# Designing a minibinder against a DUF4936 domain-containing protein

The target is a DUF4936 domain-containing protein from Burkholderiales.

Target sequence: MPAMRELFIYYHLQSIHAAAAEALVIGFQAQLRQQYPPLIPRLLRRSDIGVDGRQTWMETYSTDPMREPRGVTAELEAAIAAQAAVLVPLLDGPRHTEVFSACVS

Starting binder: NDKNKLPIELKFTAGGLKFEADIEATKITKDGEKRVKRKVKLKVNGEEYDMIPERKLEEGEDDEKMKKRIKESVMLMLLAMFEQGFEEV

This is the structural model for those sequences.
């Protein structure tokens, strides 16, 4: 079976923007789950805060393997990016997207 | 091909786990877009994993900047995957 495709998306933001950013991410992740039920979104934050209040967040996206065994498809990836456009003005720098297919031997 | 390959080593400890990654970064062009593909051979406390992450190269990203970003991105992804140093928001 092919390895499931996952997304790991990380970015930085100032603490002053964190409450607004959290609300936006929770909102569009909920909307994405409603539109694509196999999607498993997560929102994570680094435990330590950087110099000058700079935080590092990570969104992860995977799928229920019973319902979408290919993982996060290119089409779903594009939909996630489109929903996340509202977040970009709150970020300190770009939204870094990494596409993974991991195999454990 | 060989001139576009850049070896990177990444070692760190988090939560009592030892992470050792040998990364071979390769610059490629895909549909007119410059990208970097990484073959990551990872050991975590003796268990081996393979990953092939890929991303677009940023404008103005030289090799030194690329190495720094690759080390950061791979470390962050591994920390998240092994639930170290991240908390759920």
């Amino acid at each position: 079976m092919p390895a499931m495709r996952e997304l790991f998306i990380y970015y930085h933001l100032q603490s002053i923007h964190a409450a607004a950013a959290e609300a936006l991410v929770i909102g569009f992740q909920a909307q994405l789950r409603q539109q694509y039920p196999p999607l498993i979104p997560r929102l994570l934050r680094r435990s330590d805060i950087g110099v000058d209040g700079r935080q590092t967040w990570m969104e992860t996206y995977s799928t229920d393997p019973m319902r979408e065994p290919r993982g996060v498809t290119a089409e779903l990836e594009a939909a996630i990016a489109a929903q996340a456009a509202v977040l970009v003005p709150l970020l300190d720098g770009p939204r870094h997207t990494e596409v993974f297919s991991a195999c454990v031997s | 091909n060989d001139k576009n390959k850049l070896p990177i080593e990444l070692k760190f400890t988090a939560g009592g786990l030892k992470f050792e990654a040998d990364i071979e970064a390769t610059k490629i062009t895909k549909d007119g877009e410059k990208r970097v593909k990484r073959k990551v051979k990872l050991k975590v406390n003796g268990e081996e994993y393979d990953m092939i992450p890929e991303r677009k190269l940023e404008e103005g990203e030289d090799d030194e900047k690329m190495k720094k970003r690759i080390k950061e991105s791979v470390m962050l992804m591994l920390l998240a995957m092994f639930e170290q140093g991240f908390e759920e928001v």

Every structure and outcome here is a computed prediction, and no binding has been measured.

## The binder's helix

Would M77Q disrupt binding to the target?

Result: Yes, predicted binding weakens. The binder's Met77 lies against target Phe8, Glu98 and Phe100. Glutamine reaches the same residues, but its polar amide is probably a poor partner for the aromatic rings.

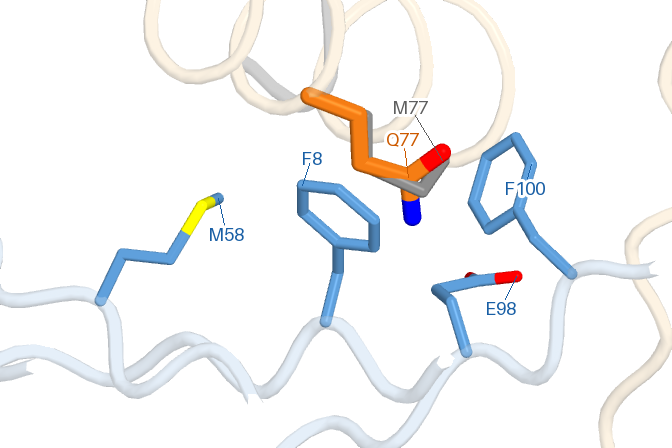
M77Q beside target Phe8, Met58, Glu98 and Phe100, with the old side chain gray, the new one orange and target residues blue. In every panel, a dashed line is a polar contact in that particular model; the description keeps to bonds found in a majority of the models.

If we introduce M81Y, should the binder improve?

Result: No, expect no meaningful change. A helical turn further on, methionine and tyrosine both rest on target Phe8, and the ring seems to add nothing. The starting design remains the reference.

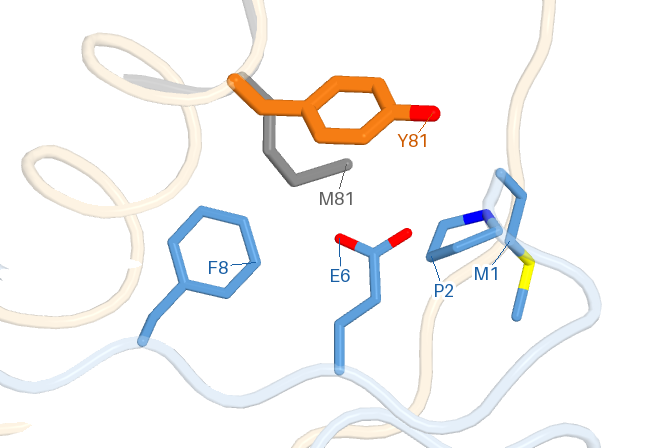
M81Y with target Met1, Pro2, Glu6 and Phe8.

What happens to binding with L79R?

Result: It is predicted to weaken. The binder's Leu79 only grazes target Arg46, and arginine sets a second positive charge beside it. Repulsion may explain both the decline and the loss of the hydrogen bond from binder Gly85's backbone to Arg46.

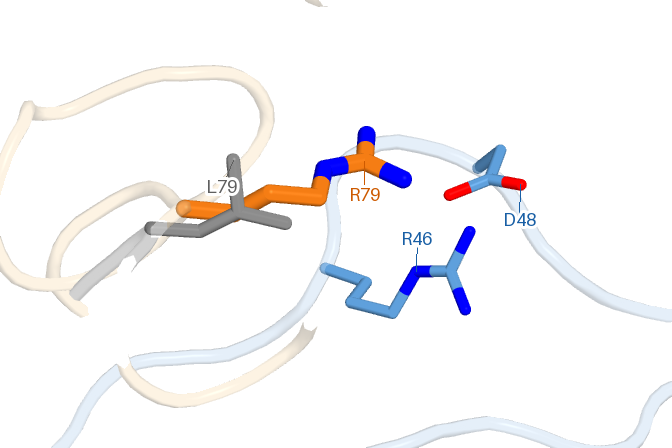
L79R near target Arg46 and Asp48.

## The C-terminal strand and the segment leading into it

Should the E88W variant bind worse than the reference?

Result: No, it should bind about equally well. The binder's Glu88, in the C-terminal strand, forms a salt bridge with target Arg42. Tryptophan instead leans on target Arg42 and Leu44, while binder Glu87 loses its salt bridge to target Arg45. The added packing may offset the lost charge pairs.

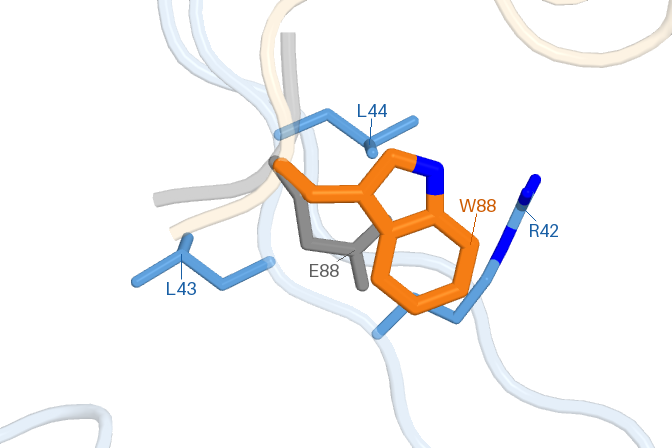
E88W beside target Arg42, Leu43 and Leu44.

What happens to affinity when Q84L is introduced?

Result: Predicted affinity holds steady. In the loop after the helix, either residue only brushes target Arg46, so the change in polarity probably has little to act on.

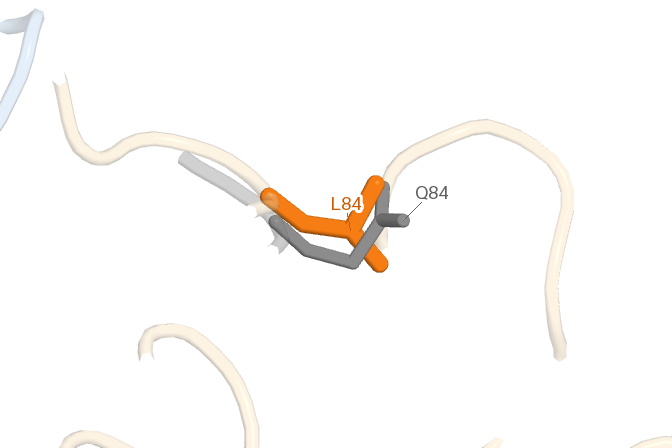
Q84L, with no target residue near enough to draw.

Is M77I together with E87V positive, negative or null for affinity?

Result: Positive, the prediction says, and this variant becomes the reference. Binder Ile77 keeps the helix against target Phe8, Glu98 and Phe100, with a branched, less flexible side chain that may suit this patch. In the strand, Val87 gives up the salt bridge to target Arg45 but retains the packing and backbone hydrogen bond. This variant alone cannot tell us which mutation helps.

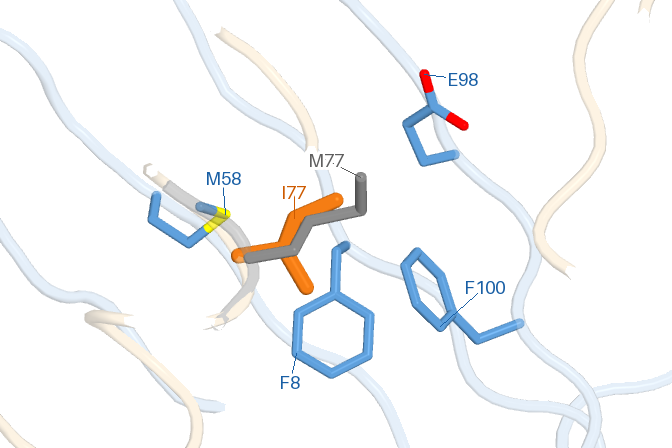
M77I among target Phe8, Met58, Glu98 and Phe100.

## The strands that pair with the target

Would E54W disrupt binding?

Result: Yes, modelled binding suffers. The binder's Glu54 makes a backbone hydrogen bond with the backbone of target Val99. Tryptophan loses it and only skims target Glu98 and Val99, and the salt bridge from binder Arg55 to Glu98 also breaks. The bulky ring may shift the strand.

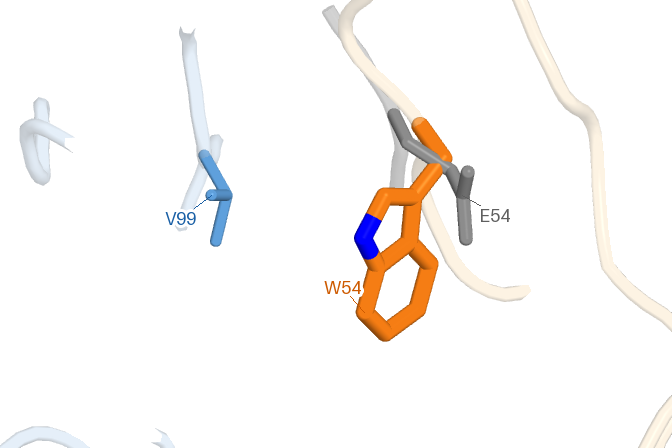
E54W next to target Val99.

If we introduce F86M, should we expect an improvement?

Result: No, expect a decline. The binder's Phe86 nestles against target Leu44, Arg45, Arg46 and Met58. Methionine touches the same residues, but binder Gly85 loses its hydrogen bond to Arg46. A broad, rigid ring probably fills this site better than a flexible chain.

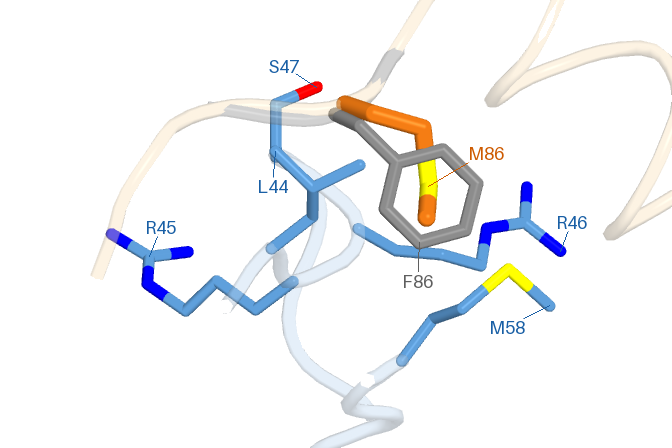
F86M with target Leu44, Arg45, Arg46, Ser47 and Met58.

What happens to binding if we go with F86Q?

Result: Predicted binding gets far weaker. The binder can no longer be placed reliably, so glutamine's contacts are unknown. Methionine at least keeps the position hydrophobic, and giving up both the ring and that character plausibly explains the larger loss.

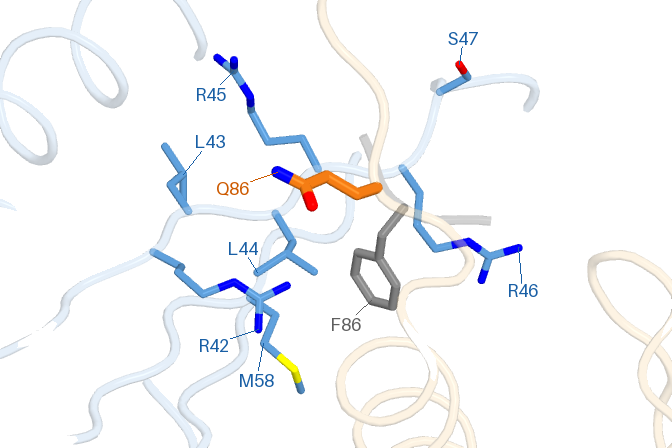
F86Q with target Arg42 through Ser47 and Met58.

Should the variant combining E88Y and V89Y bind worse than the reference?

Result: Yes, it is expected to bind worse. Binder Tyr88 trades the salt bridge to target Arg42 for packing and still meets target Leu44. The terminal Val89 fits against target Glu22, Leu43, Leu44 and Arg45, whereas Tyr89 keeps only the Glu22 contact and the backbone hydrogen bond to Leu43. Since position 88 tolerates tryptophan, V89Y is the likelier cause, though it is not tested alone.

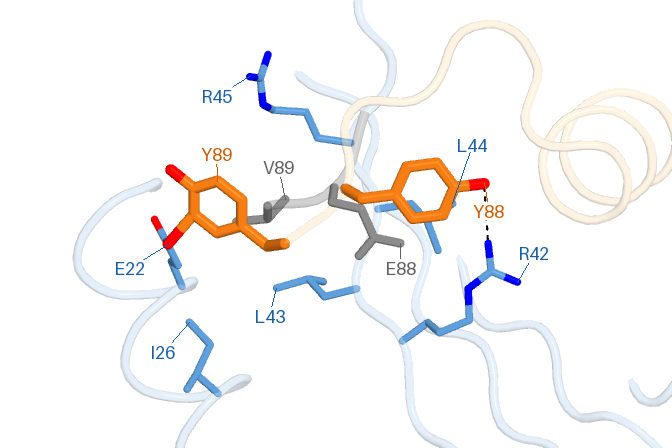
E88Y and V89Y near target Glu22, Ile26 and Arg42 through Arg45.

## Around target Tyr10 and Arg45

What happens to affinity when R69Q is introduced?

Result: Computed affinity rises, and the mutation joins the reference. At this helix position, both residues have only glancing contact with target Tyr10, which does not explain the gain. Elsewhere, binder Glu48 gains packing and a backbone hydrogen bond with target Cys103, and binder Tyr49 replaces Pro53 against target Phe100. Binder Glu54 loses its bond to target Val99, and binder Arg55 its packing against target Glu98.

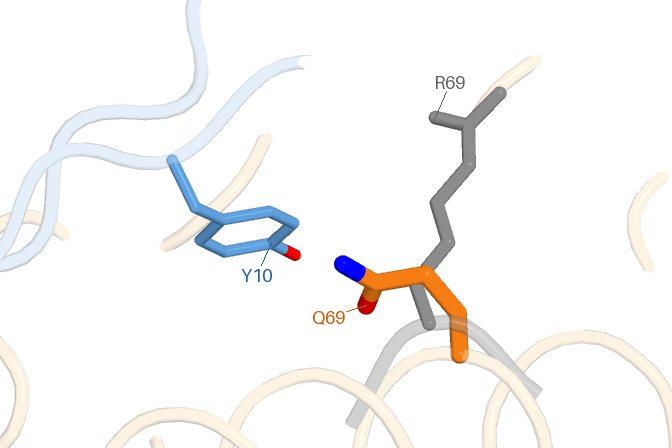
R69Q near target Tyr10.

How does V87E rate for affinity: positive, negative or null?

Result: Most likely null, by prediction, so Val87 stays. Glutamate restores the salt bridge to target Arg45 at the expense of packing there and nearby, while the backbone hydrogen bond persists. This reversal suggests that M77I supplies most of the earlier joint gain.

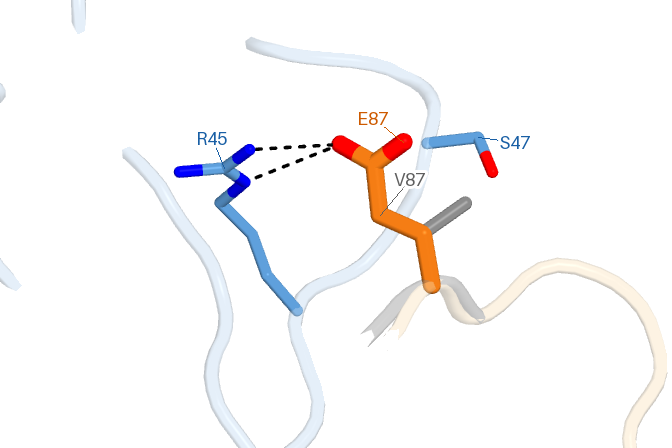
V87E beside target Arg45 and Ser47.

## Along the target's C-terminal segment

Would E48W together with I77L disrupt binding?

Result: Yes, predicted binding is severely weakened. Binder Trp48 keeps glutamate's contacts with target Cys103, and Leu77 still meets target Phe8, Glu98 and Phe100. Binder Gln69 gains a hydrogen bond to target Tyr10, while binder Ile52 leaves target Ser101. These modest shifts do not explain so large a loss, and neither mutation can be blamed alone.

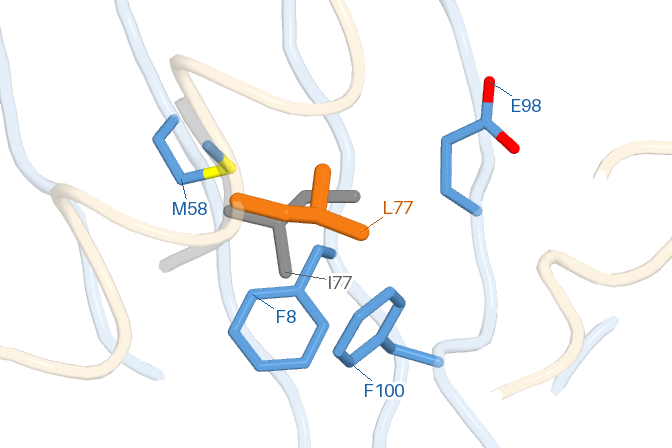
I77L among target Phe8, Met58, Glu98 and Phe100.

If we introduce I52E, should the binder improve?

Result: No, a decline is expected. The binder's loop residue Ile52 rests on target Ser101 and makes a backbone hydrogen bond with target Val99, whereas glutamate hardly reaches Val99. Binder Pro53, Glu54 and Arg55 regain their earlier contacts as Glu48 and Tyr49 lose their new ones. A charge in place of a hydrophobic side chain seems to unsettle this segment.

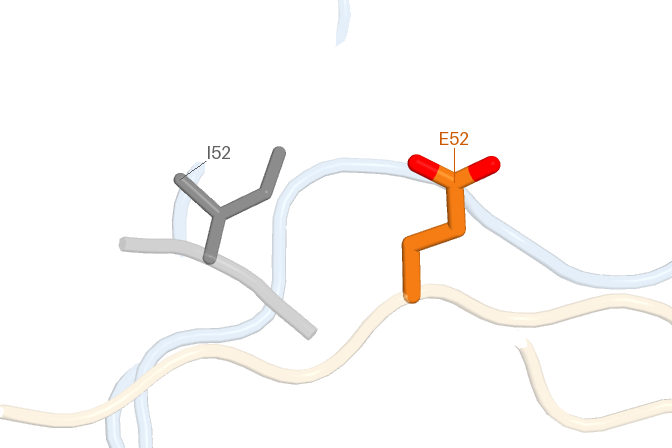
I52E, with the old binder laid onto the new pose and no target residue near enough to draw.

## The salt bridges and neighbouring hydrophobic sites

Should the E88D variant bind worse than the reference?

Result: No, it is predicted to bind about the same. The shorter aspartate keeps the salt bridge to target Arg42 and loses touch with target Leu44, a contact that appears dispensable. Glu88 stays.

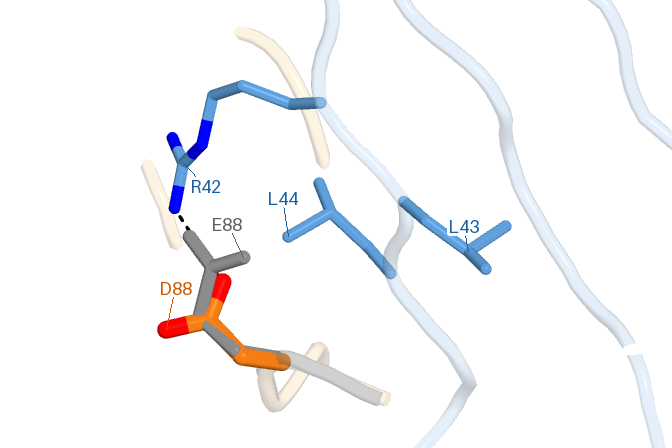
E88D beside target Arg42, Leu43 and Leu44.

What happens to affinity when R38Q is introduced?

Result: Predicted affinity rises, and this variant becomes the reference. At this strand position, a salt bridge to target Glu98 becomes a hydrogen bond. Binder Pro53 settles on target Glu98 and Phe100, and binder Glu54 pairs with target Val99 again, while binder Glu48 and Tyr49 release target Cys103 and Phe100. With binder Arg55 also bridging to Glu98, a smaller, neutral partner may fit better than a second arginine.

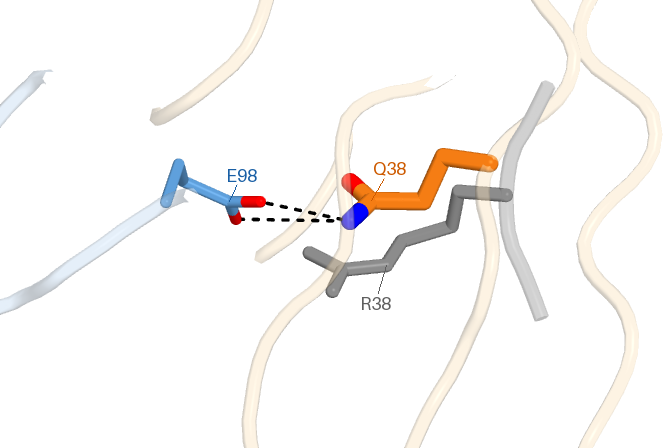
R38Q next to target Glu98.

Is V89W positive, negative or null for affinity?

Result: Strongly negative, according to the prediction. Tryptophan keeps valine's contacts and adds a hydrogen bond to target Glu22 and packing against target Trp57. However, binder Pro53 parts from target Glu98, and binder Ile77 from target Met58. Accommodating the large ring may pull the rest of the binder out of position.

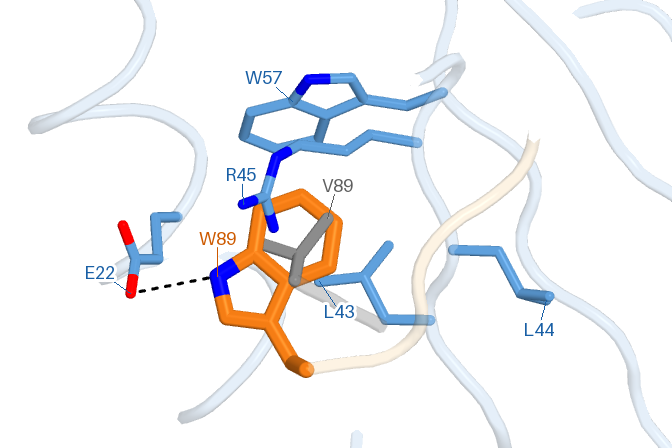
V89W with target Glu22, Leu43, Leu44, Arg45 and Trp57.

Would R55H disrupt binding?

Result: Yes, modelled binding drops sharply. The binder's Arg55 lies along target Glu98 and forms a salt bridge with it, whereas the shorter, mostly neutral histidine offers only a hydrogen bond. Binder Gln38 and Pro53 also lose Glu98, and Ile77 loses target Met58. A new hydrogen bond from binder Ser73 to target Tyr10 evidently cannot compensate.

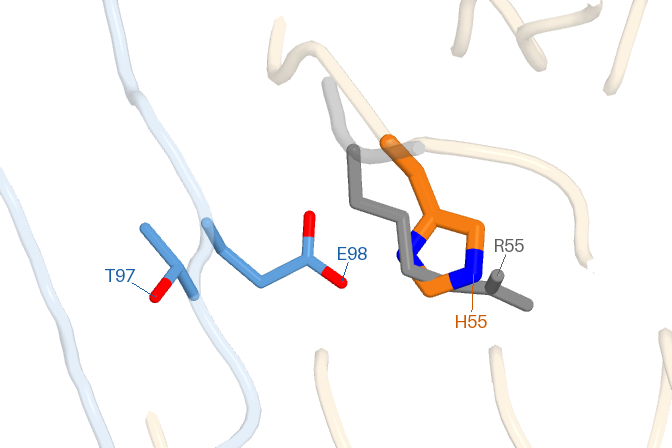
R55H beside target Thr97 and Glu98.

If we introduce I77V, should we expect a better binder?

Result: No, expect a decline. The binder's Ile77 spans target Phe8, Met58, Glu98 and Phe100. Valine, one carbon smaller, reaches only the phenylalanines and probably underfills the site. Binder Pro53 also loses contact with Glu98.

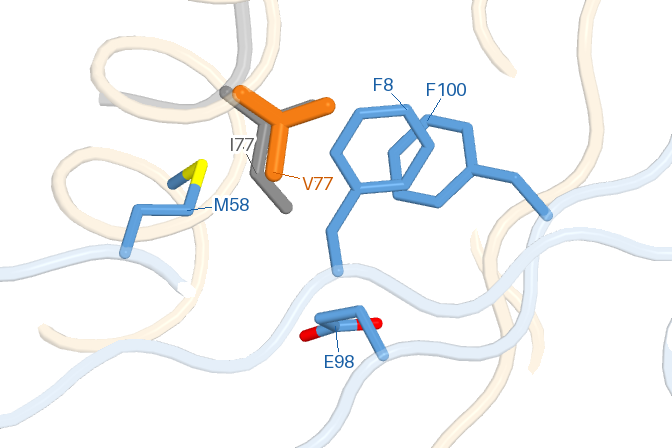
I77V among target Phe8, Met58, Glu98 and Phe100.

## What this target wants from a binder

The best design carries R38Q, R69Q, M77I and E87V, and is predicted to bind far better than the start, with a confidently modelled interface.

Final binder: NDKNKLPIELKFTAGGLKFEADIEATKITKDGEKRVKQKVKLKVNGEEYDMIPERKLEEGEDDEKMKKQIKESVMLILLAMFEQGFVEV

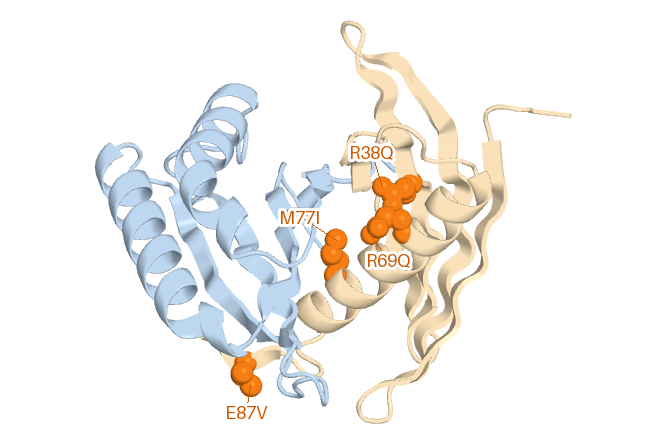
The final complex, with the target pale blue, the binder pale orange and side chains that differ from the start as orange spheres.

The predictions favor hydrophobic side chains of the right size at three binder positions: isoleucine at 77 against target Phe8, Met58 and Phe100, phenylalanine at 86 against target Leu44 through Arg46 and Met58, and a compact valine at 89 beside target Leu43. For target Glu98, they favor arginine at binder position 55, supported by neutral glutamine at 38. Glutamine is also preferred to arginine at 69, for unclear reasons.

Backbone hydrogen bonds to target Leu43, Arg45, Ser47 and Val99 frame these contacts, and binder positions 81, 84, 87 and 88 tolerate the single mutations tried. The predictions argue against polar side chains at 77 and 86, a smaller one at 77, bulky aromatics at 54 and 89, a negative charge at 52, and a positive charge at 79 beside target Arg46.